The target is the S1 motif domain of exoribonuclease 2 from Buchnera aphidicola subsp. Baizongia pistaciae.

Target sequence: KNSFNAEIIDVFRSGIRVRSLKNGANIFIPSSFLHNIRNELLCHQDQGIVYINDKKMYSVSDIIQVKLINIRTQTRNLIGKPV

Starting nanobody, numbered sequentially along the chain: QVQLVESGGGLVQAGDSLRLSCAASGRTSSNYATGWFRQALGKEREFVAVISWSGDITYYTDSVKGRFTISRDNAKNTVYLQMNSLKPEDTAVYYCARAELPPNRVSTGEDRYDYWGQGTQVTVSS

Modelled complex:
């Protein structure tokens, strides 16, 4: 219920940054929330693509459903996961 | 193995409506998001609208929100772009494109799209 659509704007080795289409907030999704088997996951920062088992699973400009998990600092870093 | 054919373009006056069609042929056992992109003379191609395979998720670039509506008819393997209240700024070649994505996912990035139509010209005079 508390999920929303967000656009992937960046890929890092540590995860992805998305922008909420609801309110414009930036949300970080750690790579461990994208896939739980580390050697199957490749976050290719230069391409803007996350591969799982050599398949493009997430890419910059994809719109995915996200839910908030944690608000780590008072206003700055939001943590989410894909639904 | 998928072929996309756009139709419905033409020359119209500002304020008019047009409906573009993107008919797909070939095997359709995969889930495809379908998007419309446009390229005005001298400009880079830009995202316009996209619809998921399920039809449940749509998204529009800001400049067309409220004026354009994307829809799909899976029985006809066709996606439509209804363009109302056209402006001269909408003048462009309009391309439809498909990306293999889960049924409720879309993308605004043209690099995500593997299959493209040849384009149809829309010209809006003032």
């Amino acid at each position: 219920k508390n999920s929303f659509n967000a656009e992937i704007i960046d890929v890092f080795r540590s995860g992805i940054r998305v922008r909420s289409l609801k309110n414009g907030a930036n949300i970080f999704i750690p790579s461990s929330f994208l896939h739980n088997i580390r050697n199957e996951l490749l976050c290719h920062q230069d391409q803007g693509i996350v591969y799982i088992n050599d398949k493009k699973m997430y890419s910059v400009s994809d719109i995915i459903q996200v839910k908030l998990i944690n608000i780590r600092t008072q206003t700055r870093n939001l943590i989410g996961k894909p639904v | 193995q998928v072929q996309l054919v756009e139709s419905g373009g033409g020359l119209v006056q500002a304020g008019d409506s047009l409906r573009l069609s993107c008919a797909a042929s070939g095997r359709t056992s995969s889930n495809y998001a379908t998007g419309w992109f446009r390229q005005a003379l001298g400009k880079e191609r830009e995202f316009v609208a996209v619809i998921s395979w399920s039809g449940d998720i749509t998204y529009y670039t800001d400049s067309v929100k409220g004026r354009f509506t994307i829809s799909r008819d899976n029985a006809k393997n066709t996606v439509y772009l209804q363009m109302n209240s056209l402006k001269p700024e909408d003048t462009a070649v309009y391309y439809c494109a498909r990306a293999e994505l889960p049924p409720n996912r879309v993308s605004t990035g043209e690099d995500r799209y593997d299959y493209w139509g040849q384009g149809t010209q829309v010209t809006v005079s003032s």

All structures and changes in binding described here were predicted by computation, and none was confirmed by measurement.

Variant Y59M behaved as a compromised binder in the predictions. Tyr59, in the binder's CDR2, rested against the target's Leu21 and Ile63, and methionine reached the same residues. The contacts alone did not explain the loss, though a broad, rigid ring may cover this hydrophobic patch better than a flexible chain.

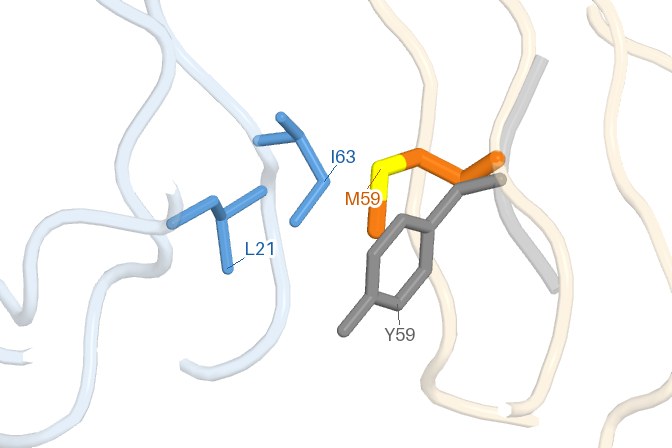
Y59M is shown near the target's Leu21 and Ile63, with the old side chain in gray, the new one in orange and target residues in blue. Each close-up shows one of several predicted models, with close polar atoms joined by dashes; some don't hold up in repeat predictions, and the text doesn't count them.

Once P102R was in the starting sequence, predicted affinity was essentially unchanged. Pro102, in CDR3, had no lasting contact with the target, and arginine only grazed the target's Met57. The binder's Arg105 gained a hydrogen bond to the target's Tyr58, apparently to little effect, and the starting design remained the best so far.

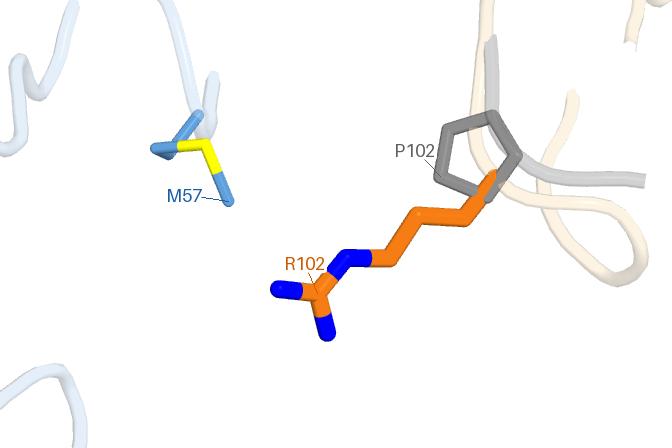
P102R is shown near the target's Met57.

The R112F variant was predicted to bind the target far worse. Arg112, in CDR3, had lain against the target's Ser59 and formed a salt bridge with its Asp62. Phenylalanine has no charge to offer a carboxylate, which may be why the variant could not be placed reliably on the target.

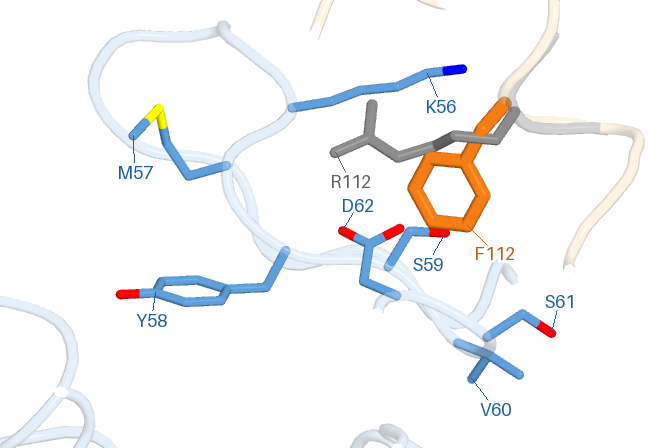
R112F is shown with the variant laid onto the earlier design's pose, near target residues Lys56 through Asp62.

When edited by G109I, the binder was expected to bind less strongly. Gly109, in CDR3, had only brushed the target's Ser61. Isoleucine pressed against it, and the binder's Ile57 gained contact with the target's Ile64 and Gln65. However, the binder's Ser107 lost its hydrogen bonds to Asp62 and the Ser61 backbone, and its Thr108 lost a backbone hydrogen bond with Ser61. The branched side chain probably displaced this stretch of the loop.

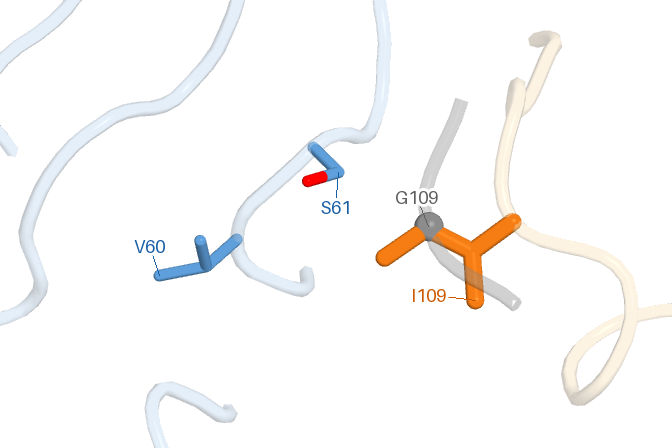
G109I is shown near the target's Val60 and Ser61.

Checked in silico, R112G looked like a large downgrade. Glycine removed the side chain that had met the target's Ser59 and Asp62, and no dependable binding arrangement emerged. Since a bulky replacement and a minimal one both fared badly, the likeliest common cause was the missing salt bridge.

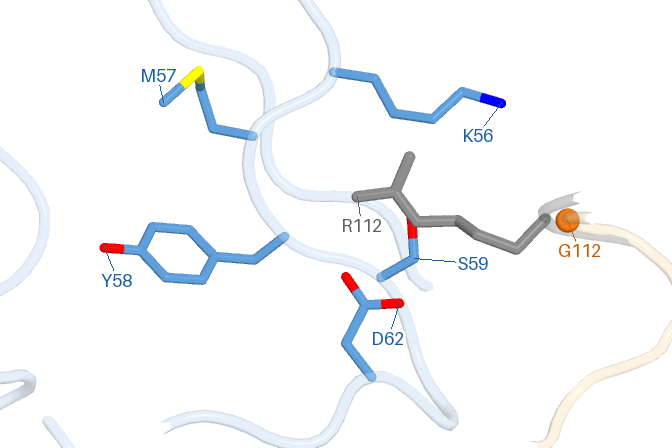
R112G is shown near the target's Lys56, Ser59 and Asp62.

Variant G109A behaved as an improved binder in the calculations. Like glycine, alanine made only glancing contact with the target's Ser61. Elsewhere, the binder's Ile57 settled against the target's Asn5, while Ser107 gave up its hydrogen bond to Asp62. These shifts did not clearly account for the gain, but a methyl group may steady a loop without the crowding that isoleucine could cause. G109A was carried forward as the best design so far.

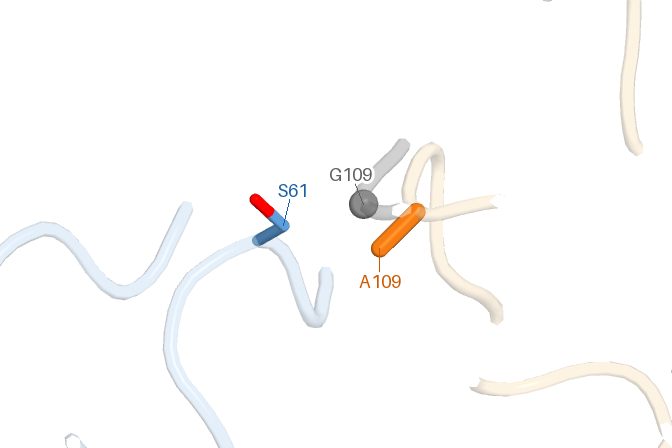
G109A is shown near the target's Ser61.

With R105N added to that design, predicted affinity was lower. Arg105, in CDR3, had hydrogen-bonded to the backbone of the target's Met57, lain along Tyr58, Asp62 and Ile64, and formed a salt bridge with Asp62. Asparagine kept only the Ile64 contact, and the backbone bond between the binder's Thr108 and the target's Ser61 also disappeared. The side chain was probably too short to reach the polar partners.

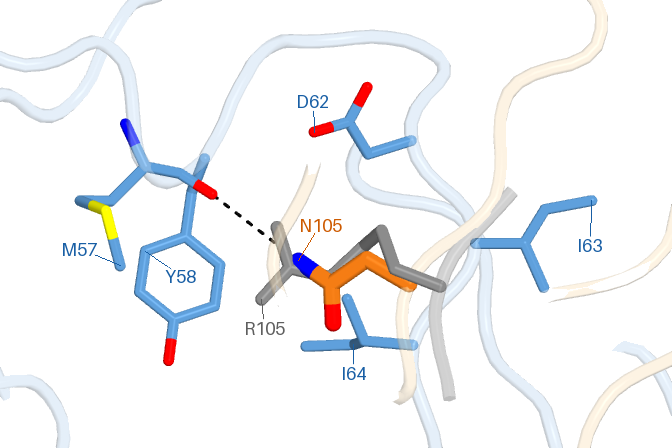
R105N is shown near the target's Met57, Tyr58, Asp62 and Ile64.

On the Ala109 background, the P102R variant was predicted to bind the target worse. Where proline had made no steady contact, arginine now lay against the target's Met57. The binder's Arg105 again gained a hydrogen bond to Tyr58, but it lost its packing and salt bridge with Asp62. The new arginine may have drawn or pushed its neighbor away from a more valuable partner.

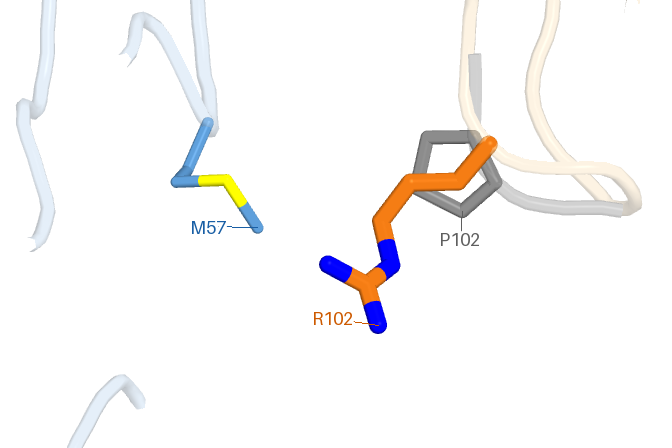
P102R is shown near the target's Met57.

Edited by Y59L, the binder was expected to bind much less strongly than the best design so far. Leucine still touched the target's Leu21 and Ile63, as tyrosine had, but the binder's Thr108 lost its backbone bond to Ser61. Together with the methionine result, this suggested that hydrophobicity alone was insufficient here, and that tyrosine's shape might help seat the binder.

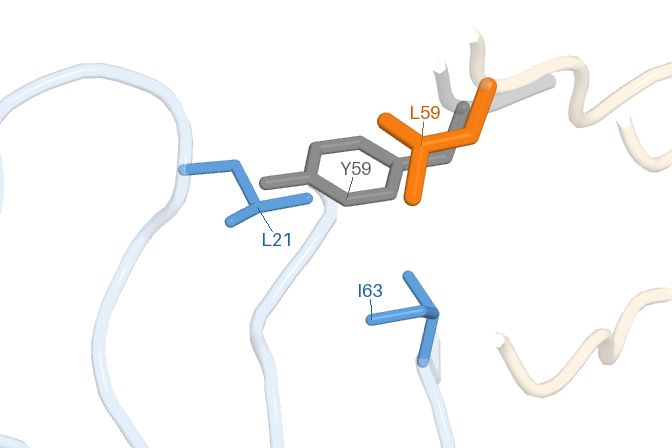
Y59L is shown near the target's Leu21 and Ile63.

In silico, R105F amounted to a large downgrade. Phenylalanine preserved arginine's packing against the target's Tyr58 and Ile64, but lost the hydrogen bond to the Met57 backbone and all contact with Asp62. A ring could evidently cover the nonpolar part of this site while leaving its polar groups unsatisfied.

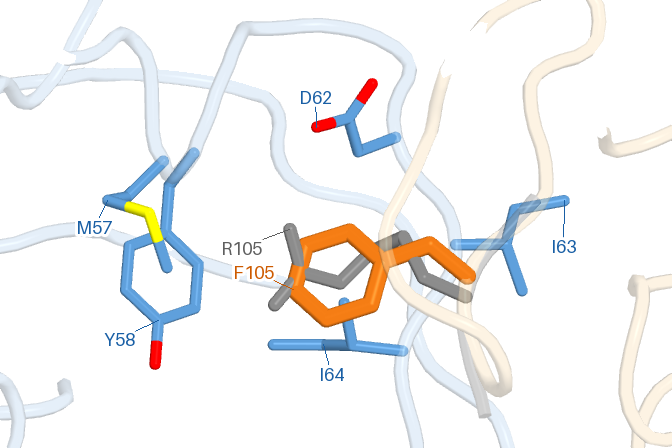
R105F is shown near the target's Met57, Tyr58, Asp62 and Ile64.

Variant V106R was modelled as a severely compromised binder. Val106, in CDR3, had sat against the target's Ile63 and shared a backbone hydrogen bond with it. With arginine, the complex had no trustworthy predicted geometry. Valine favors an extended backbone and suits a hydrophobic neighbor, so a long, charged replacement may have upset both the pairing and the packing.

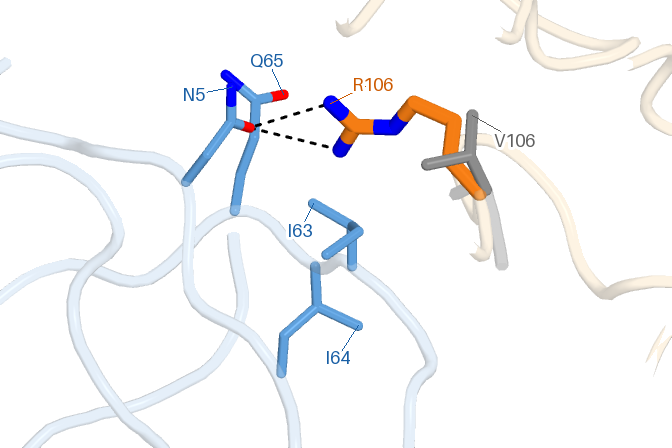
V106R is shown near the target's Asn5, Ile63, Ile64 and Gln65.

Once R105K was in the sequence, predicted affinity was far lower. Lysine retained the positive charge, yet the modelling found no convincing way to dock the variant. Charge alone therefore seemed insufficient. Arginine's flat, branched tip had engaged the target's Met57 backbone and Asp62 together, which lysine's amino group may have been unable to do.

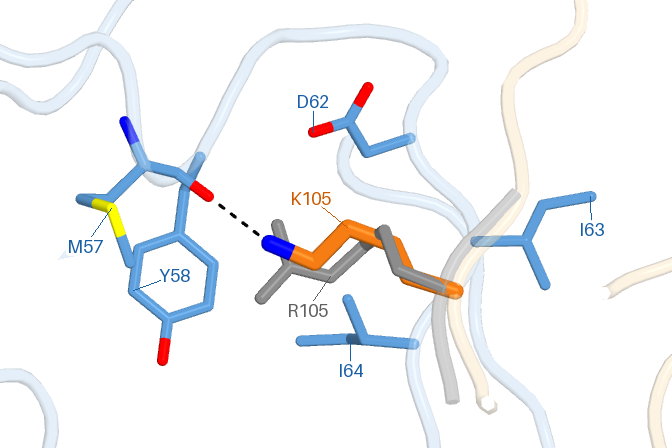
R105K is shown near the target's Met57, Tyr58, Asp62 and Ile64.

The S107W variant was predicted to bind the target far worse. In the best design so far, Ser107 of CDR3 only skimmed the target's Ser61 and Asp62. With tryptophan, the binder's placement became uncertain. A light contact need not mean spare room, and the large ring probably did not fit where the loop ran close to the target.

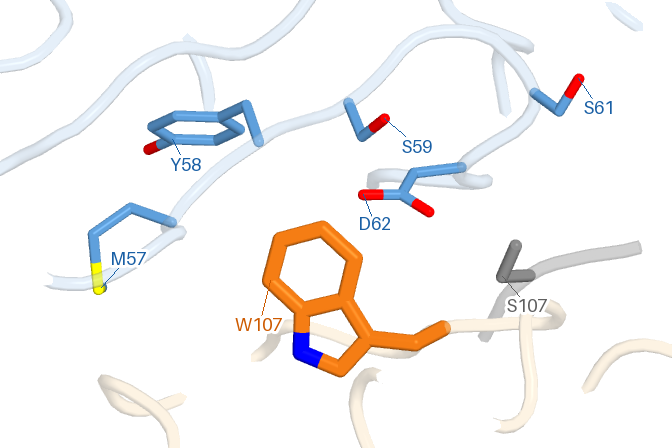
S107W is shown near the target's Tyr58, Ser61 and Asp62.

With the substitution S107V, the binder was expected to bind much less strongly. Valine pressed against the target's Asp62 more than serine had, putting a nonpolar group beside a carboxylate. The binder's Ile57 lost contact with Asn5, and Thr108 lost its backbone bond to Ser61. The binder's Arg112 no longer sat close to the target's similarly charged Lys56, but any relief was apparently outweighed. Position 107 seemed to need a small, polar residue.

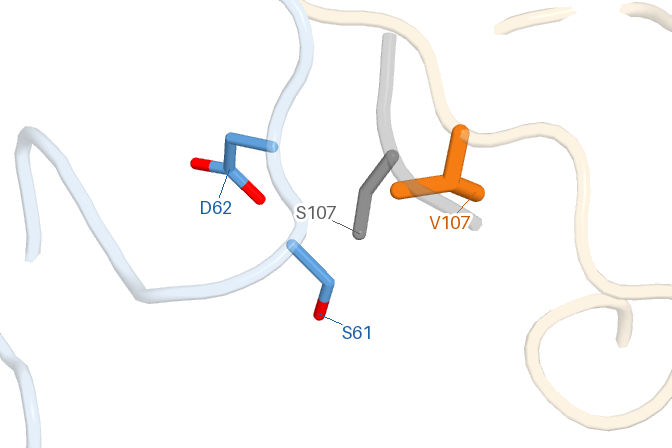
S107V is shown near the target's Ser61 and Asp62.

Assessed computationally, R105Q looked like an upgrade. Glutamine kept the hydrogen bond to the target's Met57 backbone and the packing on Ile64. It gave up Tyr58 and exchanged the Asp62 salt bridge for a hydrogen bond. The binder's Ser107 now nestled against Asp62 and hydrogen-bonded to it again, and Arg112 was no longer close to Lys56. Glutamine is longer than asparagine and, like arginine, ends in a flat hydrogen-bonding group, so reach and geometry probably mattered more than charge. R105Q joined G109A in the best design so far.

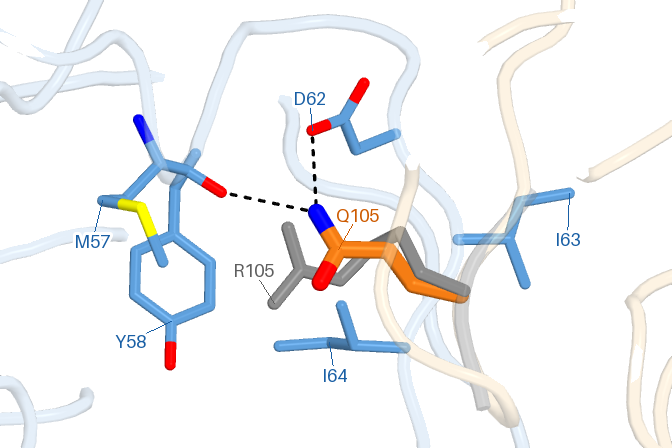
R105Q is shown near the target's Met57, Tyr58, Asp62 and Ile64.

Variant P102R, now built on Gln105 and Ala109, behaved as an improved binder in the predictions. Unlike proline, arginine lay against the target's Met57 and Tyr58 and hydrogen-bonded to the backbone of Val83. The binder's Asn104 also gained a hydrogen bond to that backbone. The same substitution had been neutral or harmful alongside Arg105, so glutamine may have freed space near Tyr58 or removed repulsion between the arginines. P102R was carried forward.

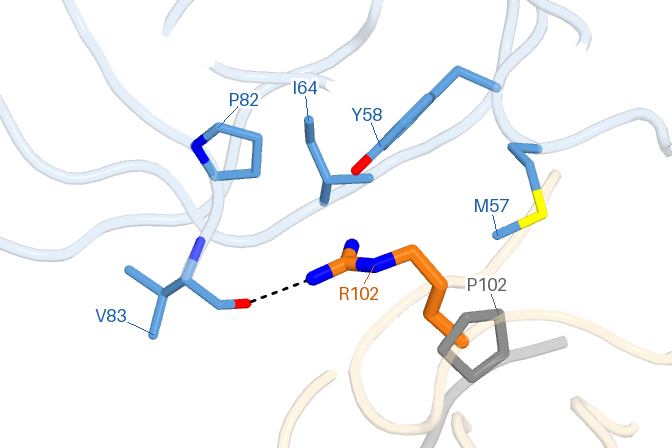
P102R is shown near the target's Met57, Tyr58 and Val83.

Once A109W was added, predicted affinity was lower. Alanine had just grazed the target's Ser61, whereas tryptophan reached Ile49 and Ser59. The binder's Asn104 gained contact with Gln65, and Arg112 hydrogen-bonded to the Lys56 backbone, but Asn104 lost its bond to Val83. As with isoleucine, the bulk seemed to add contacts at the cost of shifting the loop, and alanine was retained.

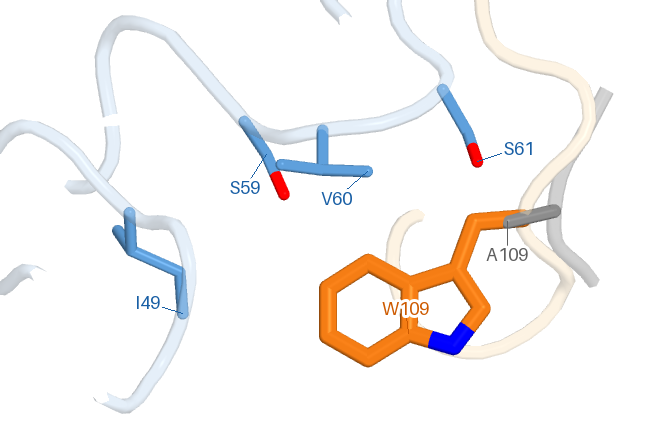
A109W is shown near the target's Ile49, Ser59 and Ser61.

The best design overall combined G109A, R105Q and P102R. It was predicted to bind far better than the starting nanobody, and its interface was modelled with confidence.

Final sequence: QVQLVESGGGLVQAGDSLRLSCAASGRTSSNYATGWFRQALGKEREFVAVISWSGDITYYTDSVKGRFTISRDNAKNTVYLQMNSLKPEDTAVYYCARAELRPNQVSTAEDRYDYWGQGTQVTVSS

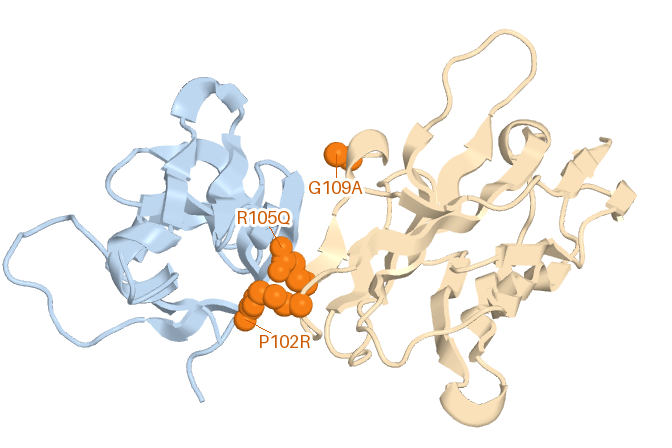
The whole final complex is shown with the target in pale blue, the binder in pale orange and the side chains that differ from the start as orange spheres.

The predictions favored a binder whose CDR3 fitted closely along the target from Met57 to Gln65, with polar side chains gathered around Asp62. On the binder, that meant arginine at 112 for the salt bridge, a small serine at 107, and glutamine at 105 to link Asp62 with the Met57 backbone. With that glutamine in place, arginine was favored at 102, where it reached Met57, Tyr58 and Val83, while Asn104 hydrogen-bonded to Gln65 and Val83.

The target's Ile63 was best served by hydrophobic partners: the binder's Val106, which also paired with its backbone, and the aromatic Tyr59, which also covered Leu21. The binder's Ile57 extended this packing to Asn5, Ile64 and Gln65. At binder position 109, alanine was preferred to glycine and to larger residues.

The predictions disfavored bulk at 107 or 109, methionine or leucine at 59, arginine at 106, and loss of the charge at 112. They also argued against asparagine, lysine or phenylalanine at 105, and against placing arginines at 102 and 105 together.